# An antibody Fv against an Arcobacteraceae helix-turn-helix protein

The antibody Fv covers a surface of helices and adjoining loops on a helix-turn-helix domain-containing protein from Arcobacteraceae, where hydrophobic side chains lie among polar and charged ones. All structures and binding effects described here are computed, and none is measured.

Target sequence: MSIQDDIETYLNQINQMGYEKILNLNSKQTAQIIGVSASTIEGWRKQGIGVDFIEAGGRILYPKLKIAEFQANRKIKTA

Starting Fv: VH: QVQLQQSGDDLVKPGASVKLSCKASGYTSTSRSADWIKQRPGQGLEWIGRIVLKTGDAYYNEIFKGKATLTVDISSSTAYIQLSSLSSEDSAVYFCARPKKYYIEFAYWGQGTSVTVSS VL: DIQMTQSPASLSASVGETVTITCRTSGDIGNFLAWYQQKQGKSPQLLVYNARNLLDGVPSRFSGSGSVTQYTLKISSLQPEDFGNYYCQHTGSTPYTFGGGTKVEIK

The two are predicted to dock like this:
Amino acid sequence: MSIQDDIETYLNQINQMGYEKILNLNSKQTAQIIGVSASTIEGWRKQGIGVDFIEAGGRILYPKLKIAEFQANRKIKTA
Amino acid sequence: QVQLQQSGDDLVKPGASVKLSCKASGYTSTSRSADWIKQRPGQGLEWIGRIVLKTGDAYYNEIFKGKATLTVDISSSTAYIQLSSLSSEDSAVYFCARPKKYYIEFAYWGQGTSVTVSS
Amino acid sequence: DIQMTQSPASLSASVGETVTITCRTSGDIGNFLAWYQQKQGKSPQLLVYNARNLLDGVPSRFSGSGSVTQYTLKISSLQPEDFGNYYCQHTGSTPYTFGGGTKVEIK
Repeated sequence: MSIQDDIETYLNQINQMGYEKILNLNSKQTAQIIGVSASTIEGWRKQGIGVDFIEAGGRILYPKLKIAEFQANRKIKTA
Repeated sequence: QVQLQQSGDDLVKPGASVKLSCKASGYTSTSRSADWIKQRPGQGLEWIGRIVLKTGDAYYNEIFKGKATLTVDISSSTAYIQLSSLSSEDSAVYFCARPKKYYIEFAYWGQGTSVTVSS
Repeated sequence: DIQMTQSPASLSASVGETVTITCRTSGDIGNFLAWYQQKQGKSPQLLVYNARNLLDGVPSRFSGSGSVTQYTLKISSLQPEDFGNYYCQHTGSTPYTFGGGTKVEIK
């Protein structure tokens, strides 16, 4: 299975959680998707690791595609 | 391929300071932090701290506060550690390490720099 | 701070044997655990991230398992290149503490 297929799978899962009409998610929403605390998401960002983010109007947002890419690149399916 | 090249080994006197460097090459734009790890002869690994390359913000293991100072020169892709008030306890190999994009863990390691504090 | 207790401190094994290294943590680390191999005179190399995911290029005879506070690295059918030191590391939050290490020696 290609990394692009994995990304699409995670995007579909994120949409099924109710985020199909949202392109950029906040730390709380991102944490819910990844399964960690919001403070973990923010801590990762501050330390230069974790999900790629954007700044928009003084706010930190996580593009849905970047969340899916993070999930896909950190998971290796084993037999 | 990412490579981390560390500065050469040092022999230093007690009470002195030393500054070690770690330069990245083959670097992807997605690695955003650099870490330092200490290993005394025949001993295990100790995490010293992390520096965020874009901001210069540093995070330290409490036991190294006051001993280690982390800095970065973004223009040369070089991270630094300065060790102060050297004593025999500071004799060790110092590694720099960096996470791969999407990793929290240290996928890239420098070759290590040996610091020997003597007489 | 999370304490990392790694066992055994050393072990001796023959080529072809299977060995198991255990890492216990003082609190739940949510599978944010890594395993590294370090051969004598060399830098550590990442083997396992997120408790069970092998880094690309790591042989399939290595496997990570466990959860919450107990984690295991298994090396099946040891090869000559597998002898060396192994370290676990918690990676969830600072400080990113390492275990004390396990030396795997040839019998």

Numbering is sequential along each chain and follows no antibody scheme. Initially, the heavy-chain CDR-H1 and CDR-H2 loops meet target Gln47, Gly48, Ile49 and Asp52, while CDR-H3 reaches the helix bearing Glu69 and Arg74. Light-chain contacts include target Val36, Trp44 and Arg74. Each round makes replacements in the parent sequence, the best design so far, and is judged against it.

## The Gln47 region and nearby Trp44

Round 1 changes heavy-chain arginine 32 to valine, tyrosine 59 to methionine and glutamate 105 to serine, giving a far poorer predicted binder. In the parent, Arg32 in CDR-H1 and Glu105 in CDR-H3 form salt bridges with target Asp52 and Arg74, respectively, while Tyr59 in CDR-H2 rests against target Gln47. Removing both charges may matter, but the variant cannot be placed reliably and the individual effects are unresolved.

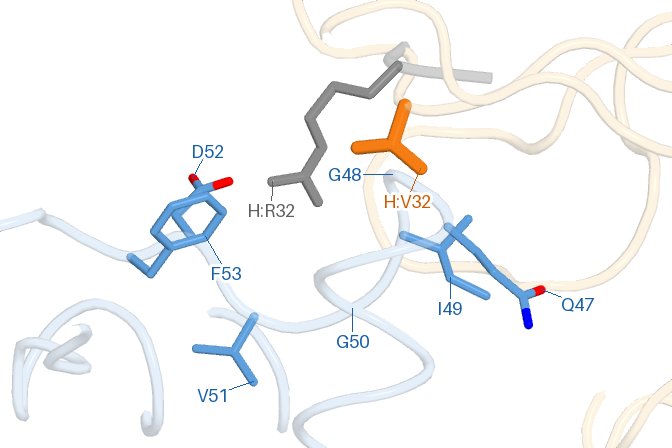
Heavy-chain arginine 32 to valine, overlaid on the parent's pose near target Gly48 and Asp52, with the old side chain gray, the new orange and target residues blue. Throughout, dashed lines are the polar contacts of just the one model drawn; only those that persist from model to model count as bonds in the text.

Round 2, light-chain glycine 92 to leucine in CDR-L3, leaves predicted affinity about the same. The backbone at this position gains a hydrogen bond to target Trp44, while heavy-chain Arg32 loses its bonds to the target backbone at Gly48 and Gly50. These changes may offset each other, and the parent is retained.

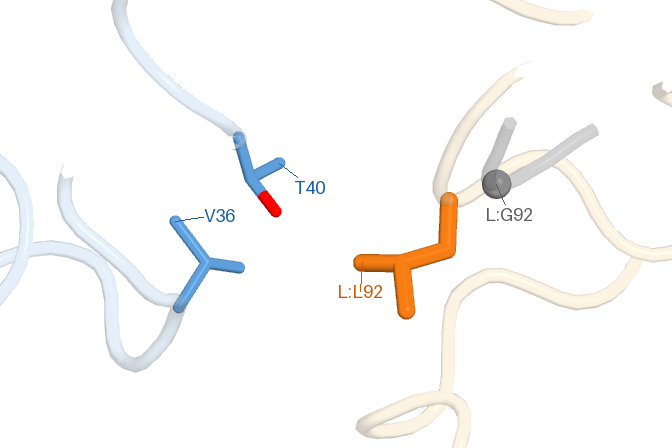
Light-chain glycine 92 to leucine, near target Val36 and Thr40.

Round 3 combines heavy-chain serine 33 to threonine and arginine 50 to serine with light-chain leucine 54 to arginine, and is inferior by the score. The parent's Ser33 and Leu54 only graze the target, whereas Arg50 in CDR-H2 hydrogen-bonds to target Gln47 and lies against Ile49. Serine is probably too short to do the same, although no dependable model of the complex confirms this.

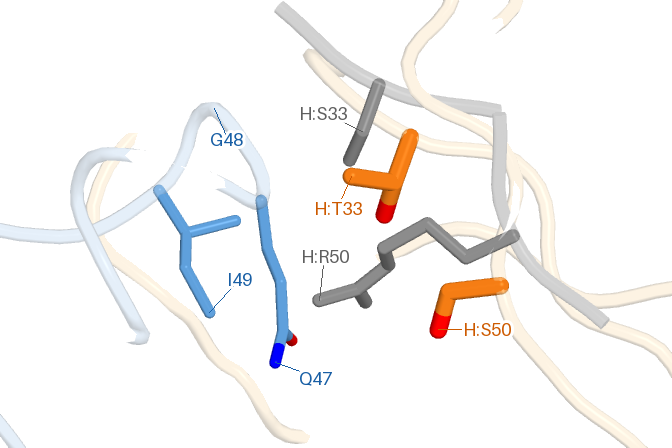
Heavy-chain serine 33 to threonine and arginine 50 to serine, beside target Gln47, Gly48 and Ile49.

In round 4, light-chain threonine 94 to isoleucine yields a better predicted binder. This CDR-L3 position goes from brushing target Gln47 to packing against it, plausibly because the larger hydrocarbon side chain covers more of the glutamine. Heavy-chain Tyr102 loses a backbone hydrogen bond to target Arg74, but the variant becomes the parent sequence.

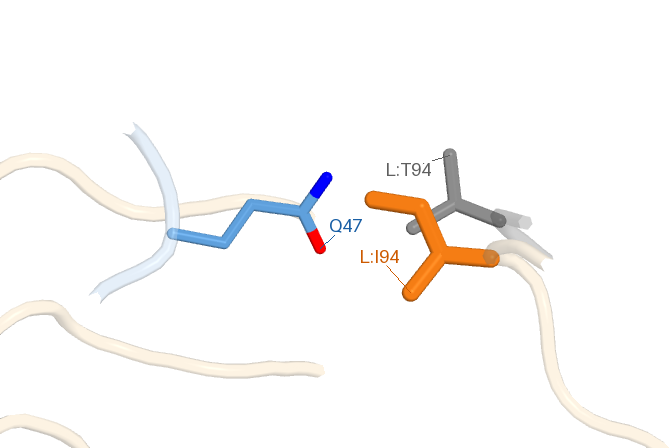
Light-chain threonine 94 to isoleucine, beside target Gln47.

## The Gly48 loop and the Arg74 flank

Round 5 introduces heavy-chain arginine 32 to asparagine with light-chain leucine 54 to arginine and glycine 92 to proline; predicted affinity is essentially unchanged. Asn32 gives up the salt bridge to target Asp52 and gains a backbone hydrogen bond with Gly48. The Pro92 backbone bonds to target Trp44, and Arg54 in CDR-L2 finds no stable partner. None is carried forward.

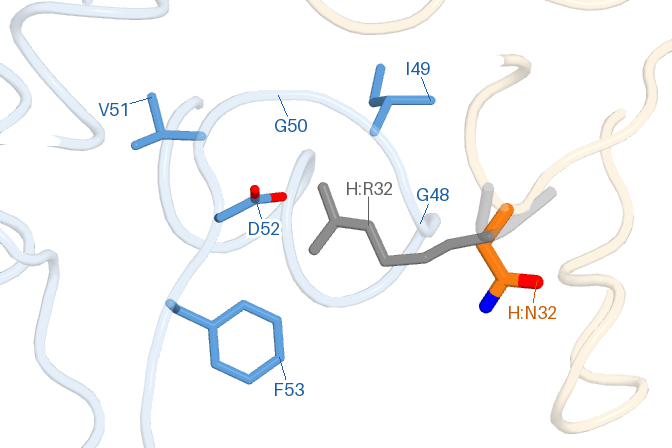
Heavy-chain arginine 32 to asparagine, along target Gly48 through Phe53.

With heavy-chain arginine 50 to histidine in round 6, predicted affinity is lower. Histidine still touches target Gln47, but its hydrogen bond goes to the backbone and the contact with Ile49 disappears. Arginine's length appears to let it engage both the glutamine side chain and the nearby hydrophobic surface.

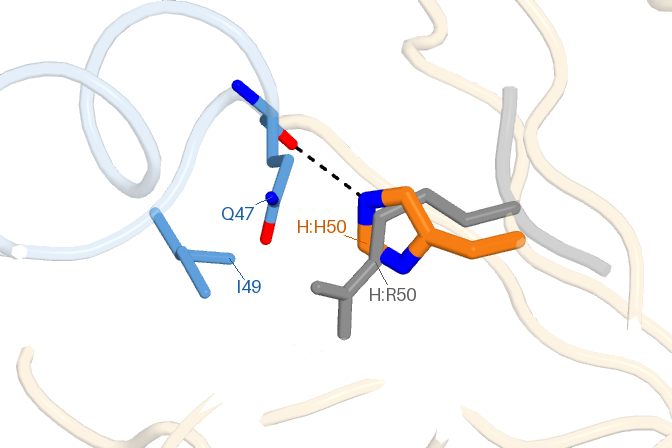
Heavy-chain arginine 50 to histidine, with target Gln47 and Ile49.

Round 7 changes heavy-chain lysine 101 to histidine, light-chain asparagine 50 to leucine and light-chain asparagine 53 to alanine, and is far inferior by the score. In the parent, Lys101 in CDR-H3 skims target Asp52, while in CDR-L2 Asn50 skims target Arg74 and Asn53 hydrogen-bonds to its backbone. Alanine's side chain cannot supply that bond, but the variant's placement is too uncertain to establish a cause.

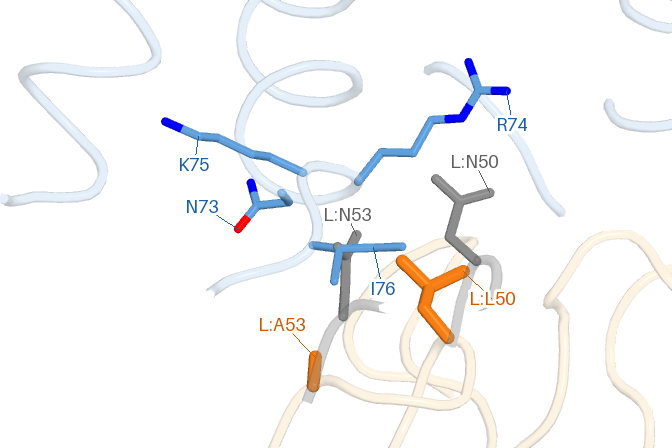
Light-chain asparagine 53 to alanine and asparagine 50 to leucine, near target Asn73 through Ile76.

Heavy-chain arginine 32 to histidine, in round 8, is level with the parent by the score. The salt bridge to target Asp52 again gives way to a backbone bond with Gly48. Elsewhere, heavy-chain Ser31 meets target Ile49 and light-chain Asp56 pairs with target Lys77, perhaps compensating. The parent keeps arginine.

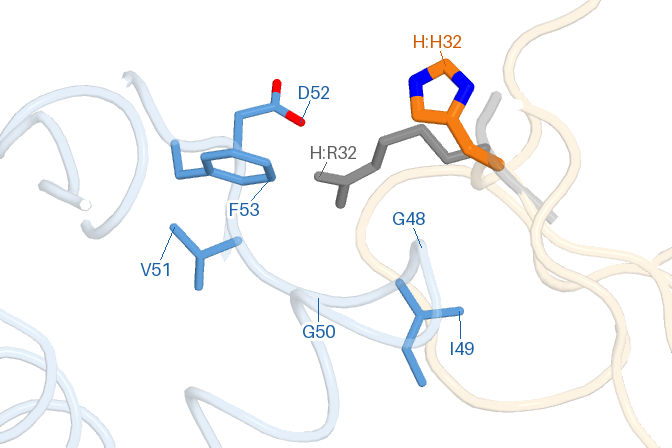
Heavy-chain arginine 32 to histidine, near target Gly48, Ile49 and Asp52.

## The surface spanning Trp44, Ile49 and Arg74

Round 9 joins heavy-chain tyrosine 103 to phenylalanine and isoleucine 104 to leucine with light-chain serine 93 to asparagine, and predicted affinity is higher. In CDR-H3, Leu104 retains contact with target Trp44 and Ile49 and adds Arg74, while Phe103 stays peripheral. In CDR-L3, Asn93 begins to touch target Thr40 and Trp44, and the Gly92 backbone bonds to Trp44. Leucine's different branching may fit better, but its contribution is not isolated. All three replacements enter the parent sequence.

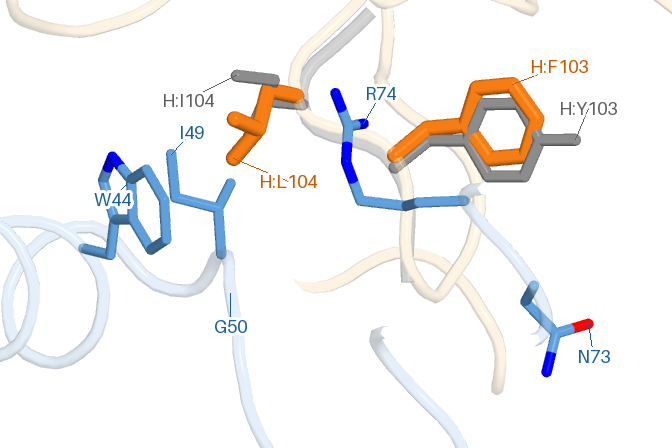
Heavy-chain isoleucine 104 to leucine and tyrosine 103 to phenylalanine, among target Trp44, Ile49, Asn73 and Arg74.

Round 10 takes heavy-chain phenylalanine 103 to leucine and produces a comparable predicted binder. Either side chain only grazes target Asn73 and Arg74, suggesting that an aromatic ring is dispensable here. Light-chain Asn50 gains a hydrogen bond and packing with target Arg74 without a net benefit, so Phe103 stays.

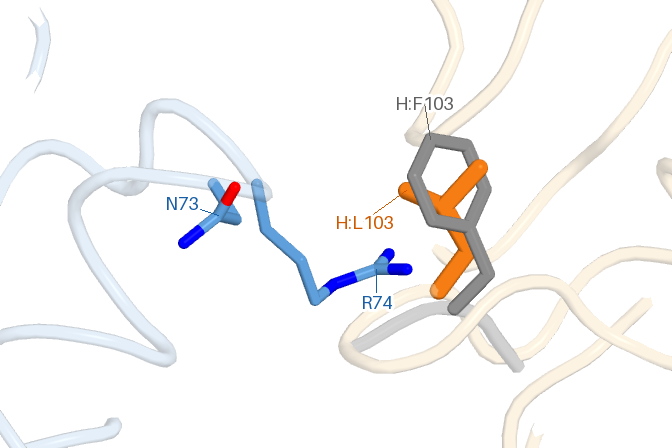
Heavy-chain phenylalanine 103 to leucine, beside target Asn73 and Arg74.

After heavy-chain serine 33 to leucine in round 11, predicted affinity is much lower. The larger CDR-H1 side chain presses against target Gln47 and Ile49, which serine scarcely reaches. However, heavy-chain Arg32 loses target Gly48 and Asp52, and heavy-chain Arg50 loses target Ile49. Leucine seems to make its contacts by crowding out its neighbours.

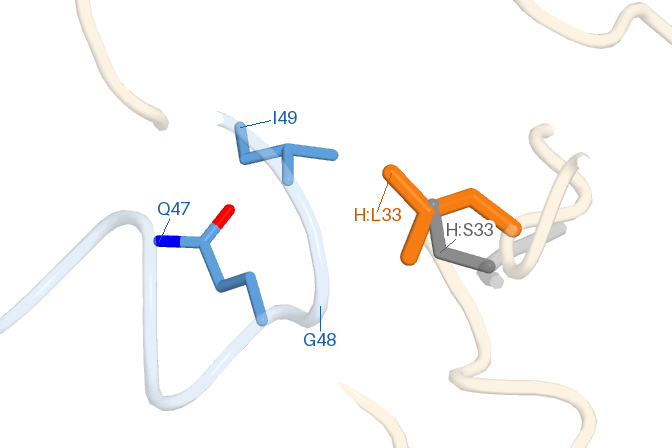
Heavy-chain serine 33 to leucine, with target Gln47, Gly48 and Ile49.

Round 12 combines heavy-chain arginine 32 to histidine with light-chain leucine 54 to tryptophan and isoleucine 94 to histidine, making a much poorer predicted binder. His94 largely withdraws from target Gln47, Trp54 has no lasting contact, and heavy-chain Tyr59 loses a bond to the backbone of target Lys46. His32 makes the same contact exchange tolerated in round 8, which points tentatively to the light-chain replacements.

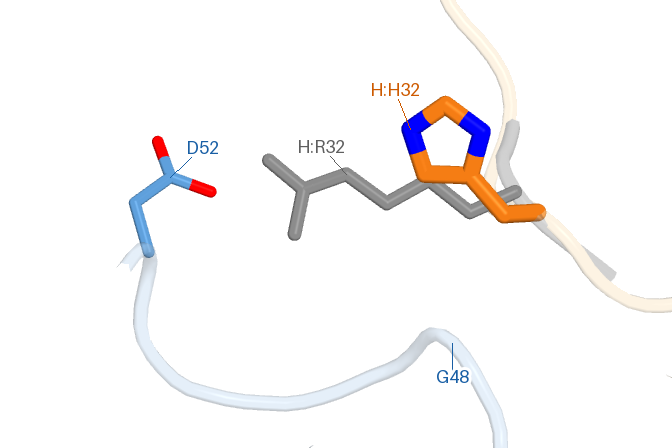
Heavy-chain arginine 32 to histidine, with target Gly48 and Asp52.

Heavy-chain proline 99 to leucine, in round 13, is superior by the score. Both residues contact target Ile49 from the base of CDR-H3. Elsewhere, heavy-chain Arg32 gains a backbone bond with target Gly48, light-chain Asn50 bonds to and lies against target Arg74, and heavy-chain Leu104 releases target Ile49. Removing proline's backbone constraint may help the loop settle, though similar contact gains bring no benefit in round 10. Leu99 is carried forward.

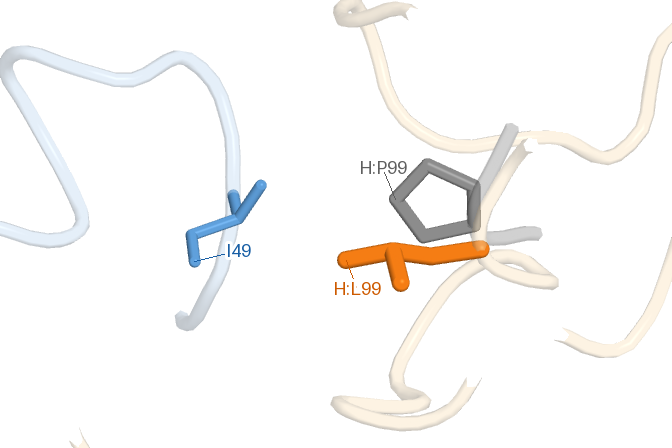
Heavy-chain proline 99 to leucine, beside target Ile49.

## Around Asp52, Gln47 and the Glu69 helix

Round 14, heavy-chain arginine 32 to lysine, leaves predicted affinity about where it is. Lysine stays against target Gly48 but loses the backbone bond and, despite its charge, the salt bridge to Asp52. That bridge therefore appears inessential. The parent is unchanged.

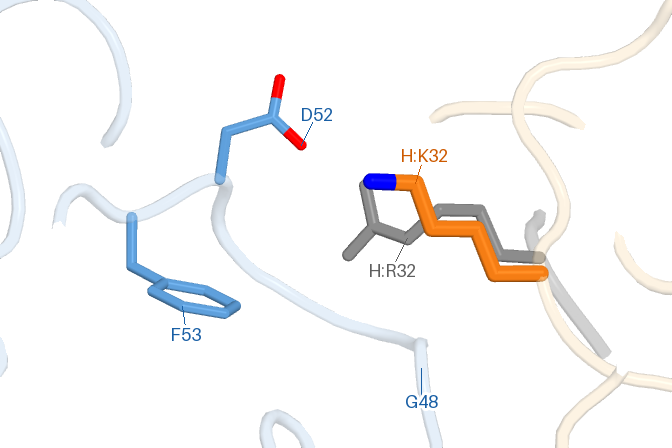
Heavy-chain arginine 32 to lysine, near target Gly48, Asp52 and Phe53.

Round 15 changes light-chain tyrosine 49 to asparagine, isoleucine 94 to histidine and tyrosine 96 to tryptophan; the variant is greatly inferior by the score. Framework position 49 loses its contact with target Arg74, while in CDR-L3 His94 keeps target Gln47 and Trp96 packs more fully against target Ile49. Losing an aromatic face beside arginine may be costly, but His94 also appears in the poorer variant of round 12, so the cause remains open.

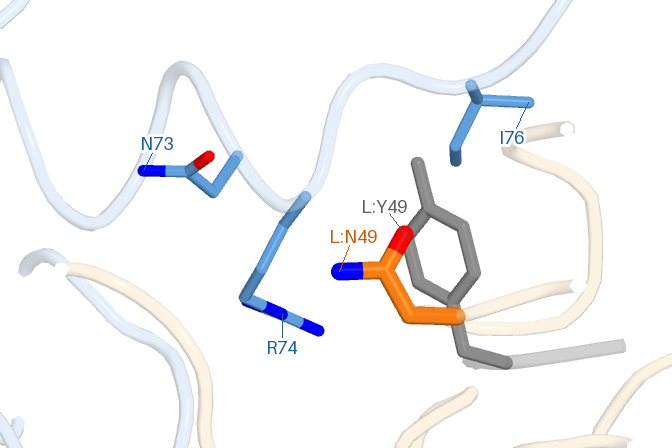
Light-chain tyrosine 49 to asparagine, near target Asn73, Arg74 and Ile76.

In round 16, heavy-chain valine 52 to leucine gives a far poorer predicted binder. Both side chains meet target Gln47 from CDR-H2, so the direct contact does not explain the result. Despite some gains in CDR-H3, heavy-chain Arg50 loses target Ile49, and hydrogen bonds from heavy-chain Arg32 and light-chain Asn50 disappear. The extra length may shift the Fv on the target.

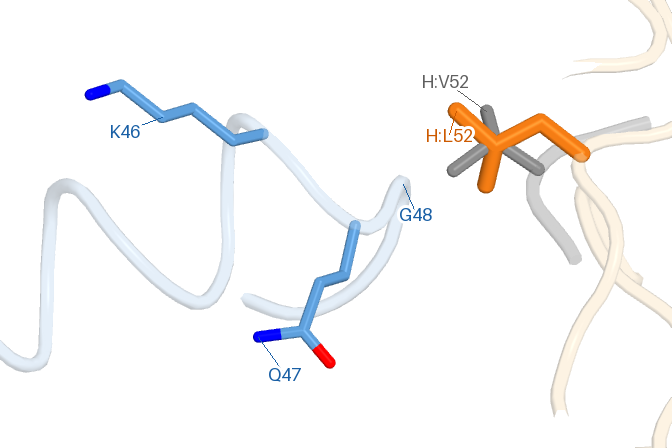
Heavy-chain valine 52 to leucine, beside target Lys46, Gln47 and Gly48.

Round 17 brings together heavy-chain arginine 50 to alanine, heavy-chain tyrosine 102 to threonine and light-chain isoleucine 94 to tyrosine, and predicted affinity is far lower. In the parent, Arg50 and Ile94 engage target Gln47, while Tyr102 in CDR-H3 bonds to target Glu69 and lies along Phe70 and Asn73. Alanine and threonine probably lack the necessary reach, and tyrosine may be too bulky at position 94, but no reliable bound arrangement emerges to test this.

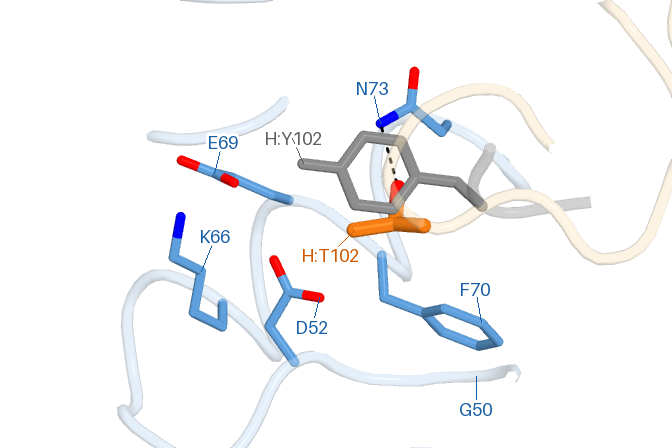
Heavy-chain tyrosine 102 to threonine, near target Glu69, Phe70 and Asn73.

## The whole interface

The best design is that of round 13, a far better predicted binder than the starting Fv, with a confidently modelled interface. It carries heavy-chain Leu99, Phe103 and Leu104 and light-chain Asn93 and Ile94.

Final Fv: VH: QVQLQQSGDDLVKPGASVKLSCKASGYTSTSRSADWIKQRPGQGLEWIGRIVLKTGDAYYNEIFKGKATLTVDISSSTAYIQLSSLSSEDSAVYFCARLKKYFLEFAYWGQGTSVTVSS VL: DIQMTQSPASLSASVGETVTITCRTSGDIGNFLAWYQQKQGKSPQLLVYNARNLLDGVPSRFSGSGSVTQYTLKISSLQPEDFGNYYCQHTGNIPYTFGGGTKVEIK

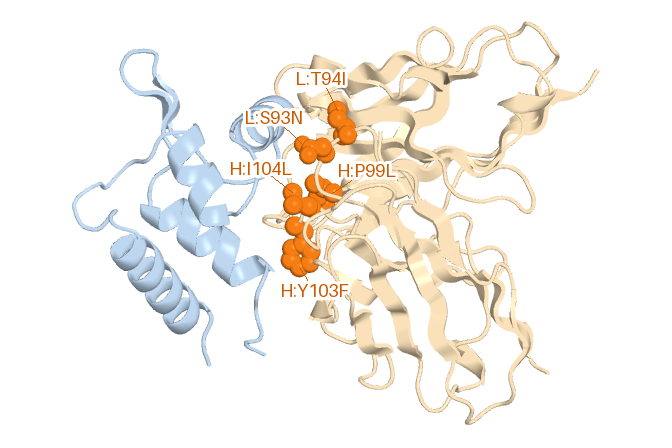
The final complex, with the target pale blue, the binder pale orange and side chains that differ from the start as orange spheres.

Around target Gln47 and Ile49, the predictions favor a long hydrogen-bond donor, heavy-chain Arg50, among aliphatic side chains of suitable size: heavy-chain Val52 and Leu99 and light-chain Ile94. Single replacements support each of these preferences.

Along the target helix from Glu69 to Arg74, they favor keeping aromatic heavy-chain Tyr102 and light-chain Tyr49, acidic heavy-chain Glu105, and polar light-chain Asn50 and Asn53. Hydrophobic heavy-chain Leu104 and light-chain Phe32 cover target Trp44, and light-chain Asn93 hydrogen-bonds to target Thr40. These preferences are less certain because they rest on combined replacements or modelled contacts alone.

Heavy-chain position 32 tolerates several polar or basic residues, and heavy-chain 103 and light-chain 92 also allow variation. The predictions argue against shortening heavy-chain Arg50, enlarging heavy-chain Ser33 or Val52 to leucine and, more tentatively, stripping target Arg74 of its partners. Added bulk appears useful only where it fits alongside the contacts already in place.